# Mutating a nanobody against a DUF4878 domain-containing protein

The target is a DUF4878 domain-containing protein from Bacteroidota.

Target sequence: MKRTFILSLSLLMILACNDASSGYAKAEDAEEAGREFIRASLDGDYDKAKFFLYEDTTNTNLTLLDRWKRDYNSLSEEDKVGYKNASITALNILPVNDSIVNYTYTNTFKQKDTTTLKIVQIRGEWLVDFKDLH

Starting nanobody, numbered sequentially rather than by an antibody scheme: DVQLVESGGGVVQPGGSLRLSCVASGYTGSIAGMGWYRQAPGKEREKVAHITSSGILIYADSAKGRFTISRDESKNTVYLQMNSLRPEDTAAYYCRAILFVFLVAYWGQGTLVTVSS

The predicted pose of the binder on its target:
Amino acid sequence: MKRTFILSLSLLMILACNDASSGYAKAEDAEEAGREFIRASLDGDYDKAKFFLYEDTTNTNLTLLDRWKRDYNSLSEEDKVGYKNASITALNILPVNDSIVNYTYTNTFKQKDTTTLKIVQIRGEWLVDFKDLH
Amino acid sequence: DVQLVESGGGVVQPGGSLRLSCVASGYTGSIAGMGWYRQAPGKEREKVAHITSSGILIYADSAKGRFTISRDESKNTVYLQMNSLRPEDTAAYYCRAILFVFLVAYWGQGTLVTVSS
Repeated sequence: MKRTFILSLSLLMILACNDASSGYAKAEDAEEAGREFIRASLDGDYDKAKFFLYEDTTNTNLTLLDRWKRDYNSLSEEDKVGYKNASITALNILPVNDSIVNYTYTNTFKQKDTTTLKIVQIRGEWLVDFKDLH
Repeated sequence: DVQLVESGGGVVQPGGSLRLSCVASGYTGSIAGMGWYRQAPGKEREKVAHITSSGILIYADSAKGRFTISRDESKNTVYLQMNSLRPEDTAAYYCRAILFVFLVAYWGQGTLVTVSS
């Protein structure tokens, strides 16, 4: 029972580990890109946030993400735990055009506040345009 | 705790001007952007203007050409210059700041702007 399942899982884990070591999966739509980026931000997961980040030609978004990382690292552990436990509520996902979506959300840590992310589609990939956070 | 303190509201005649100010203090980390929203009685709060840390300006259609947002980063202060004021601009005006940390917004308590003859 458990031993047979473990052997089957081990074989899958070996193959999955080889494939999984290549990175994260691309978002299938703007909602997923926004949600995964916000979750990464709440969790302090820089690598995941960077994966869903639109890297503009001036590196503005990456510079801003690096600033976010420094600010996150300066927080108390109590605050970090609070944000890791927070839930995300999407309030409005509004297509601006075929390539731009405004993702408006709130979270349970700072209730009644709303934030809007701009999410862009670049060559079929949905990514967060961090410099337009408002 | 983050504190946002607005000033500059008041009563003004149509066609007049006001300059709103908002000073941010008590925050940890860096401010990602600051802006102004307004809420008239019986209406939903609406965006007026926003300025990002990279200097991108966003205006509502109702503000374009009449209002100017600016920021003094050395003072952590955002301004809203409001010109050619109309009675429909009457509202409570709220300062909003977003911190990069957790992508969370904070609000001031508001300053009242009344445009009447």

All structures and binding effects here are predictions rather than measurements, and they may be mistaken.

## Trial 1: Ser54 to Gly

Mutating the nanobody's Ser54 to Gly, in CDR2, improves predicted binding. The serine only grazes target Lys131, whereas the glycine forms a backbone-to-backbone hydrogen bond with it. Its neighbors engage too: binder Thr52 bonds to the backbone of target Lys131 and rests against Asp132, and binder Ser53 bonds to the backbone of target Phe130.

With no side chain and more backbone freedom, glycine probably lets CDR2 settle against this target loop. The mutation is carried forward.

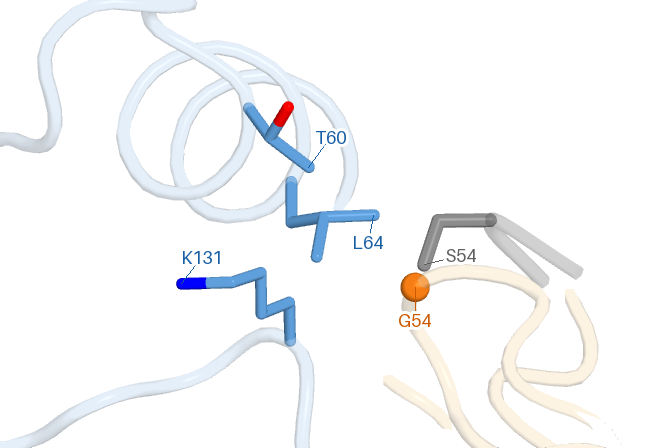
Binder Ser54 to Gly near target Thr60, Leu64 and Lys131, with the old side chain in gray, the new residue in orange and target residues in blue. In every panel, a dashed line is a polar contact in that particular model; the text counts only contacts that most of the models share.

## Trial 2: Ser30 to Arg

With Ser30 changed to Arg in CDR1, the design ranks worse than the best design so far. The serine hydrogen-bonds to target Asp71 through both its side chain and its backbone. Arginine gives up those bonds and lies against target Leu64 instead. CDR2 also suffers, losing bonds from Thr52 and Ser53 to the target backbone at Phe130, Lys131 and Leu133.

A positive charge might seem a natural partner for an aspartate, but no salt bridge forms, perhaps because arginine is too long for such a close contact. Ser30 stays.

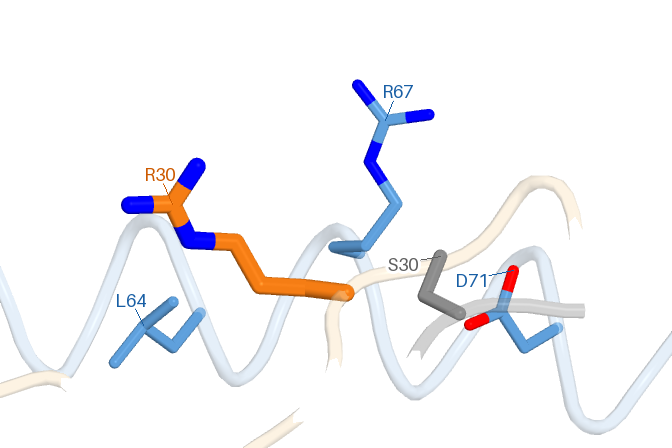
Binder Ser30 to Arg, with target Leu64, Arg67 and Asp71.

## Trial 3: Leu103 to Ile

Changing Leu103 to Ile in CDR3 leaves predicted binding essentially unchanged. Both residues make backbone hydrogen bonds to Tyr105 and Thr115 on the target's strands, and both touch target Phe130. Isoleucine extends its side-chain contacts to target Phe37, Tyr105, Thr115 and Leu133.

The wider contact brings no clear gain, suggesting that these similarly sized hydrophobic residues fill the pocket about equally well. The mutation is not kept.

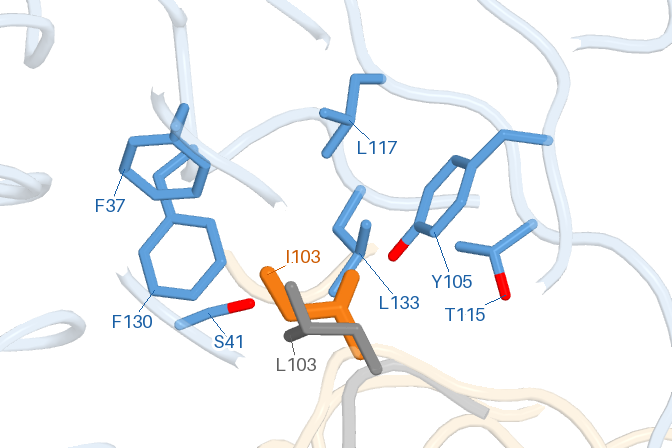
Binder Leu103 to Ile among target Phe37, Ser41, Tyr105, Thr115, Leu117, Phe130 and Leu133.

## Trial 4: Phe102 to Gly

The design ranks better when Phe102 in CDR3 is mutated to Gly. The phenylalanine ring sits against target Leu75 and Tyr83, while glycine merely brushes target Tyr83, Tyr105 and Asn107. However, binder Val101 now reaches target Tyr83, and binder Phe100 meets target Asp71.

Removing the ring may give the loop room and flexibility to seat its other side chains, outweighing the lost aromatic contact. The best design so far now carries Gly54 and Gly102.

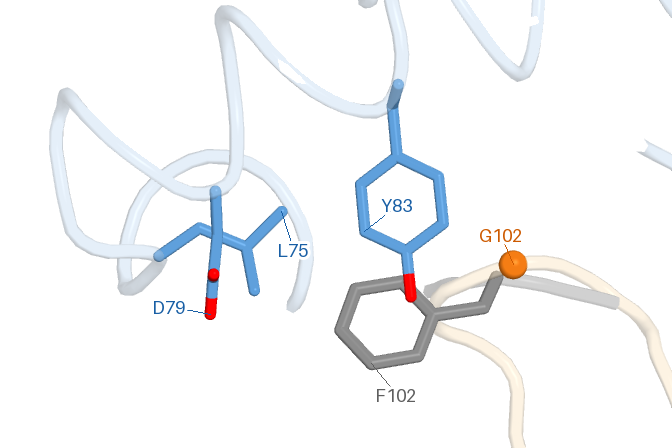
Binder Phe102 to Gly, with target Leu75, Asp79 and Tyr83.

## Trial 5: Gly54 to Ser

Mutating Gly54 back to Ser reduces predicted binding. Glycine's backbone bond to target Lys131 disappears, and the serine finds no lasting partner. Binder Thr52 and Ser53 also lose bonds to the target backbone at Phe130, Lys131 and Leu133.

This mirrors trial 1, so glycine's advantage holds with the altered CDR3 as well. Gly54 is retained.

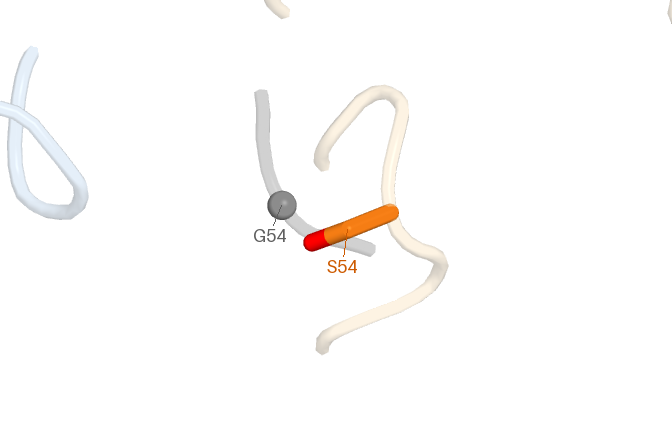
Binder Gly54 to Ser, with the old binder laid onto the new pose and no target residue near enough to be drawn.

## Trial 6: Gly54 to Thr

Replacing Gly54 with Thr gives a design that ranks worse. Threonine touches target Thr60 and Leu64 but lacks glycine's backbone bond to target Lys131. Bonds from binder Thr52 and Ser53 to the backbone of target Phe130 and Lys131 are lost too.

The new side-chain contacts apparently cannot make up for a disturbed hydrogen-bond network, and the mutation is dropped.

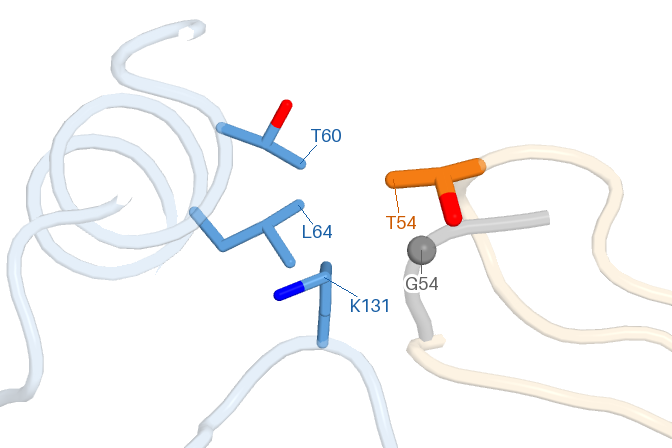
Binder Gly54 to Thr, with target Thr60, Leu64 and Lys131.

## Trial 7: Thr52 to Tyr

Predicted binding is sharply reduced by mutating Thr52 to Tyr in CDR2. Threonine bonds to the backbone of target Lys131 and sits against Asp132. Tyrosine instead leans on target Lys131 and bonds to the backbone of Leu133. Binder Ser53 trades its bonds to target Phe130 and Lys131 for one to Arg67, and binder His50 loses touch with target His134.

Binder Leu103 and Trp107 gain contacts with target Leu133 and Asp113, respectively, without rescuing the design. Both threonine and tyrosine carry a hydroxyl, but the large ring probably forces CDR2 out of register. Thr52 stays.

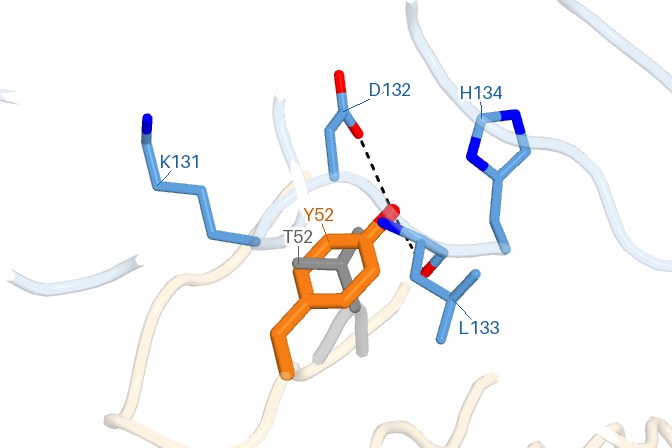
Binder Thr52 to Tyr beside target Lys131, Asp132, Leu133 and His134.

## Trial 8: Phe100 to Leu

Swapping Phe100 for Leu in CDR3 makes no real difference to the ranking. Phenylalanine contacts target Leu64, Arg67, Trp68, Asp71 and Phe130, and leucine keeps Arg67, Trp68 and Phe130. Elsewhere, binder Thr28 reaches target Ser74, and binder Val101 reaches target Tyr72.

This patch seems to accept a sizeable hydrophobic side chain whether or not it is aromatic. The best design so far keeps Phe100.

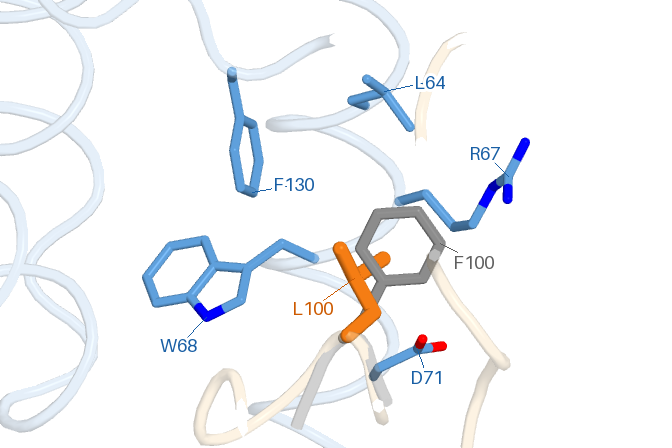
Binder Phe100 to Leu, with target Leu64, Arg67, Trp68, Asp71 and Phe130.

## Trial 9: Ser53 to Thr

With Ser53 mutated to Thr in CDR2, predicted binding is about the same. Threonine preserves serine's side-chain bonds to the backbone of target Phe130, Lys131 and Leu133, along with the backbone-to-backbone bond to Leu133. It adds close contact with target Lys131 and Leu133. In CDR3, Leu103 now touches target Leu133, and Val104 makes a backbone bond to target Thr115.

The small hydroxyl side chain appears to be what matters, with the extra methyl simply tolerated. Ser53 remains.

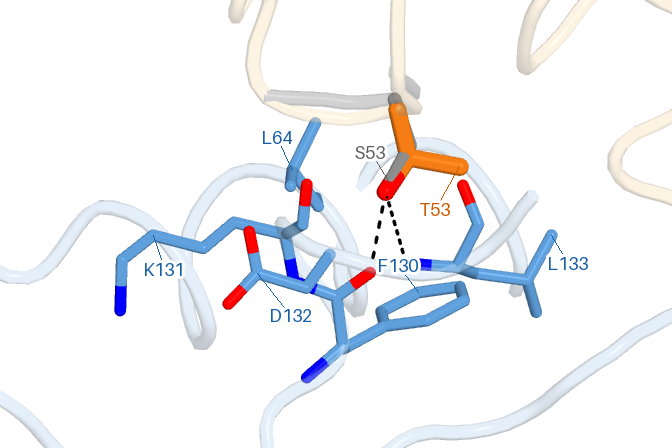
Binder Ser53 to Thr, with target Leu64, Phe130, Lys131, Asp132 and Leu133.

## Trial 10: Ser53 to Tyr

The mutation of Ser53 to Tyr ranks worse than the best design so far. Tyrosine lies against target Thr60, Leu64 and Lys131 and makes a backbone bond to Lys131, but serine's side-chain bonds to the target loop are gone. Binder Ser30 also loses a bond to target Asp71, Thr52 its bond to target Lys131, and Ile98 its contact with target Thr115.

Unlike threonine, tyrosine holds its hydroxyl far from the backbone, probably too far to do serine's job. It is not carried forward.

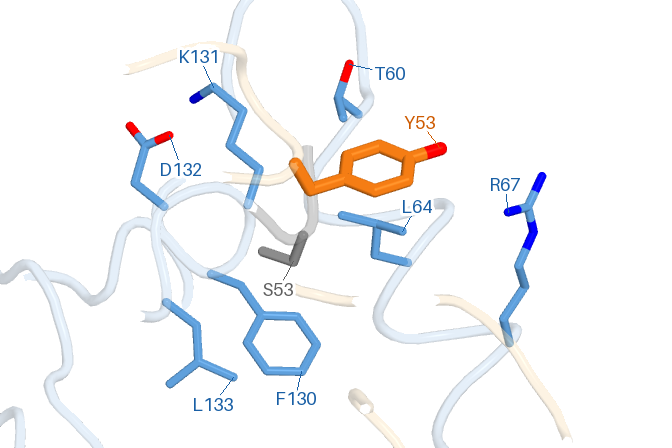
Binder Ser53 to Tyr, with target Thr60, Leu64, Arg67, Phe130, Lys131, Asp132 and Leu133.

## Trial 11: Gly54 to Gln

Changing Gly54 to Gln reduces predicted binding. Like threonine, glutamine contacts target Thr60 and Leu64, while the backbone bond to target Lys131 breaks. Binder Thr52 and Ser53 again lose bonds to target Phe130 and Lys131.

Small, branched and long side chains all fall short here, suggesting that the loop needs the close approach or backbone shape that glycine allows. Gly54 stays.

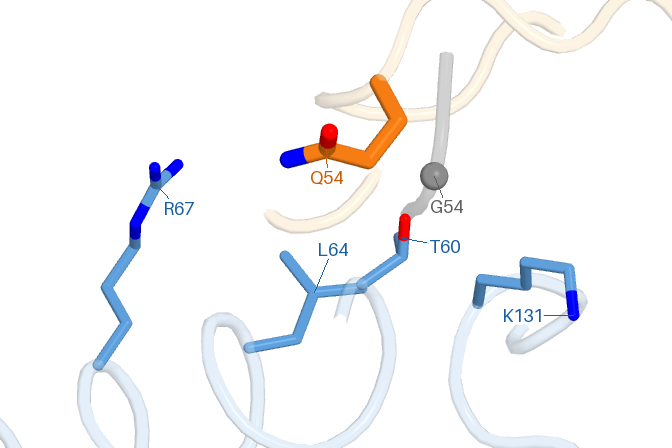
Binder Gly54 to Gln, with target Thr60, Leu64, Arg67 and Lys131.

## Trial 12: Ile56 to Arg

Mutating Ile56 to Arg in CDR2 leaves the ranking about where it was. Isoleucine only skims target Lys131 and Asp132, whereas arginine forms a salt bridge with Asp132. Binder Ser53 gains contact with target Lys131 and Gly102 gains a backbone bond to target Asn107, while binder Phe100 loses contact with target Asp71.

A salt bridge that is probably at the interface's edge may add little, since water competes for both charges. The mutation is not kept.

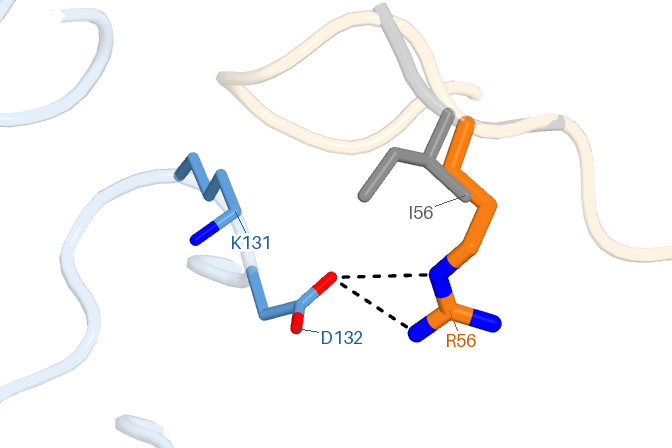
Binder Ile56 to Arg beside target Lys131 and Asp132.

## Trial 13: Ile98 to Leu

Predicted binding is effectively unchanged when Ile98 in CDR3 becomes Leu. Both side chains rest against target Thr115, Leu133 and His134. Binder Arg96 gains a salt bridge with target Asp113, while binder Phe100 and Val101 lose contact with target Asp71 and Tyr83, respectively.

These shifts may offset each other, and the site itself seems indifferent to where the side chain branches. Ile98 is retained.

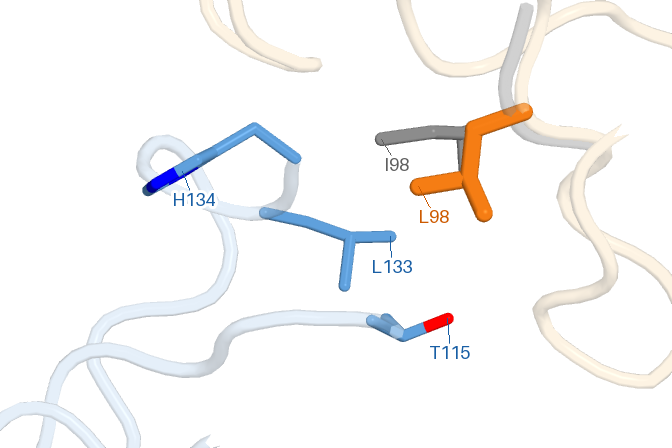
Binder Ile98 to Leu, with target Thr115, Leu133 and His134.

## Trial 14: Leu103 to Gln

Replacing Leu103 with Gln in CDR3 improves predicted binding. Leucine touches target Phe130 and bonds to target Tyr105 and Thr115 through its backbone alone. Glutamine keeps the backbone bond to Thr115, uses its side chain to hydrogen-bond with target Ser41 and Tyr105, and lies against target Tyr105 and Leu133. Binder Gly102 gains a backbone bond to target Asn107 and Val101 reaches target Tyr72, though Phe100 loses contact with target Asp71.

The pocket is largely hydrophobic, but it holds polar groups that neither leucine's nor isoleucine's side chain can pair with. Glutamine's amide can, which likely explains the gain. Gln103 joins the best design so far.

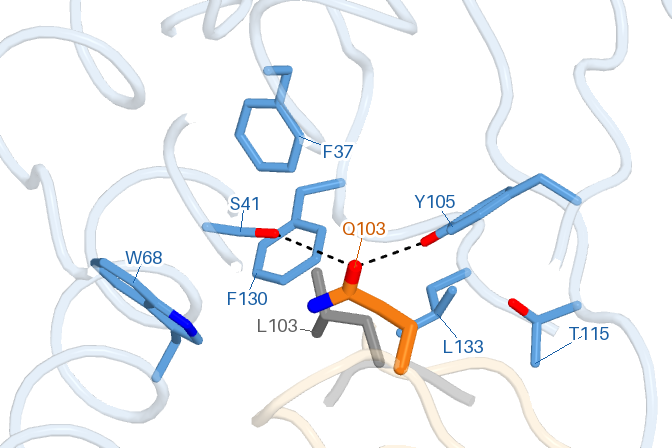
Binder Leu103 to Gln among target Phe37, Ser41, Trp68, Tyr105, Thr115, Phe130 and Leu133.

## Trial 15: Ile98 to Val

With Ile98 shortened to Val, the design ranks about the same. Valine keeps isoleucine's contacts with target Thr115, Leu133 and His134, and binder Ile56 gains contact with target Lys131.

Together with trial 13, this suggests that a modest aliphatic side chain suffices here. Ile98 stays.

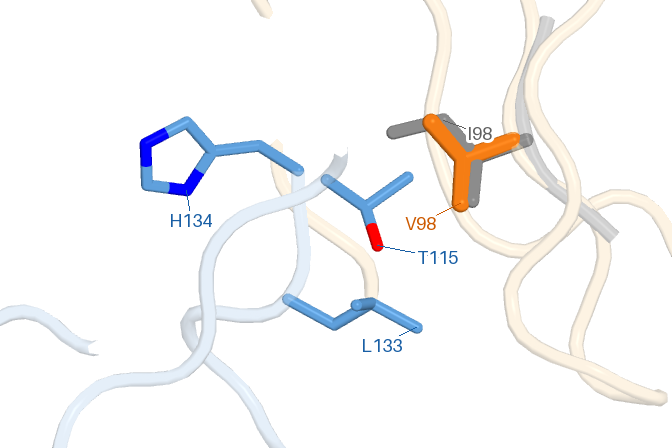
Binder Ile98 to Val, with target Thr115, Leu133 and His134.

## The final design

The best design overall comes from trial 14 and combines Ser54 to Gly, Phe102 to Gly and Leu103 to Gln. It ranks far better than the starting nanobody, and its interface is predicted with confidence.

Final sequence: DVQLVESGGGVVQPGGSLRLSCVASGYTGSIAGMGWYRQAPGKEREKVAHITSGGILIYADSAKGRFTISRDESKNTVYLQMNSLRPEDTAAYYCRAILFVGQVAYWGQGTLVTVSS

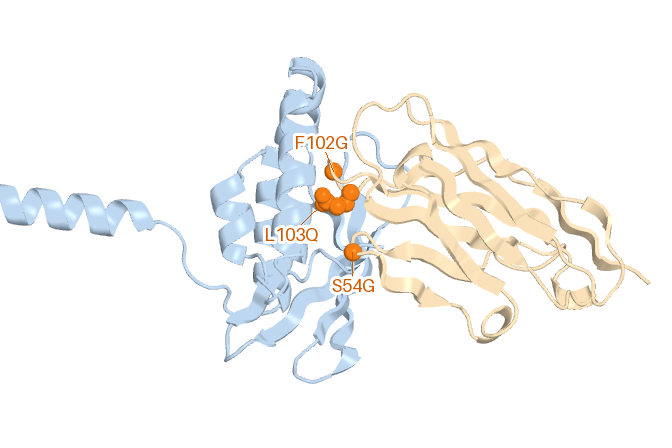
The whole final complex, with the target in pale blue, the binder in pale orange and side chains that differ from the start as orange spheres.

## What this target wants from a binder

The predictions favor a compact CDR2 bonded to the backbone of target residues Phe130 to Leu133. That means threonine at binder position 52, serine or threonine at 53, and glycine at 54. In CDR1, Ser30 supplies short-range hydrogen bonds to target Asp71.

In CDR3, they favor glycine at 102 and glutamine at 103, whose amide reaches target Ser41 and Tyr105. Position 100 accepts phenylalanine or leucine against target Trp68 and Phe130, and position 98 accepts isoleucine, leucine or valine against target Thr115, Leu133 and His134. Other binder residues contribute in the model but are untested: Val101 against target Tyr72, Leu75 and Tyr83, Arg96 and Trp107 at target Asp113, His50 at target His134, and Val104 at target Lys110.

The predictions argue against tyrosine at binder position 52 above all, and also against tyrosine at 53, arginine at 30, phenylalanine at 102 and each side chain tried at 54. Extra hydrophobic contact or a new salt bridge does not reliably improve predicted binding. The favored designs preserve the CDR2 hydrogen bonds and give the target's polar groups well-placed partners.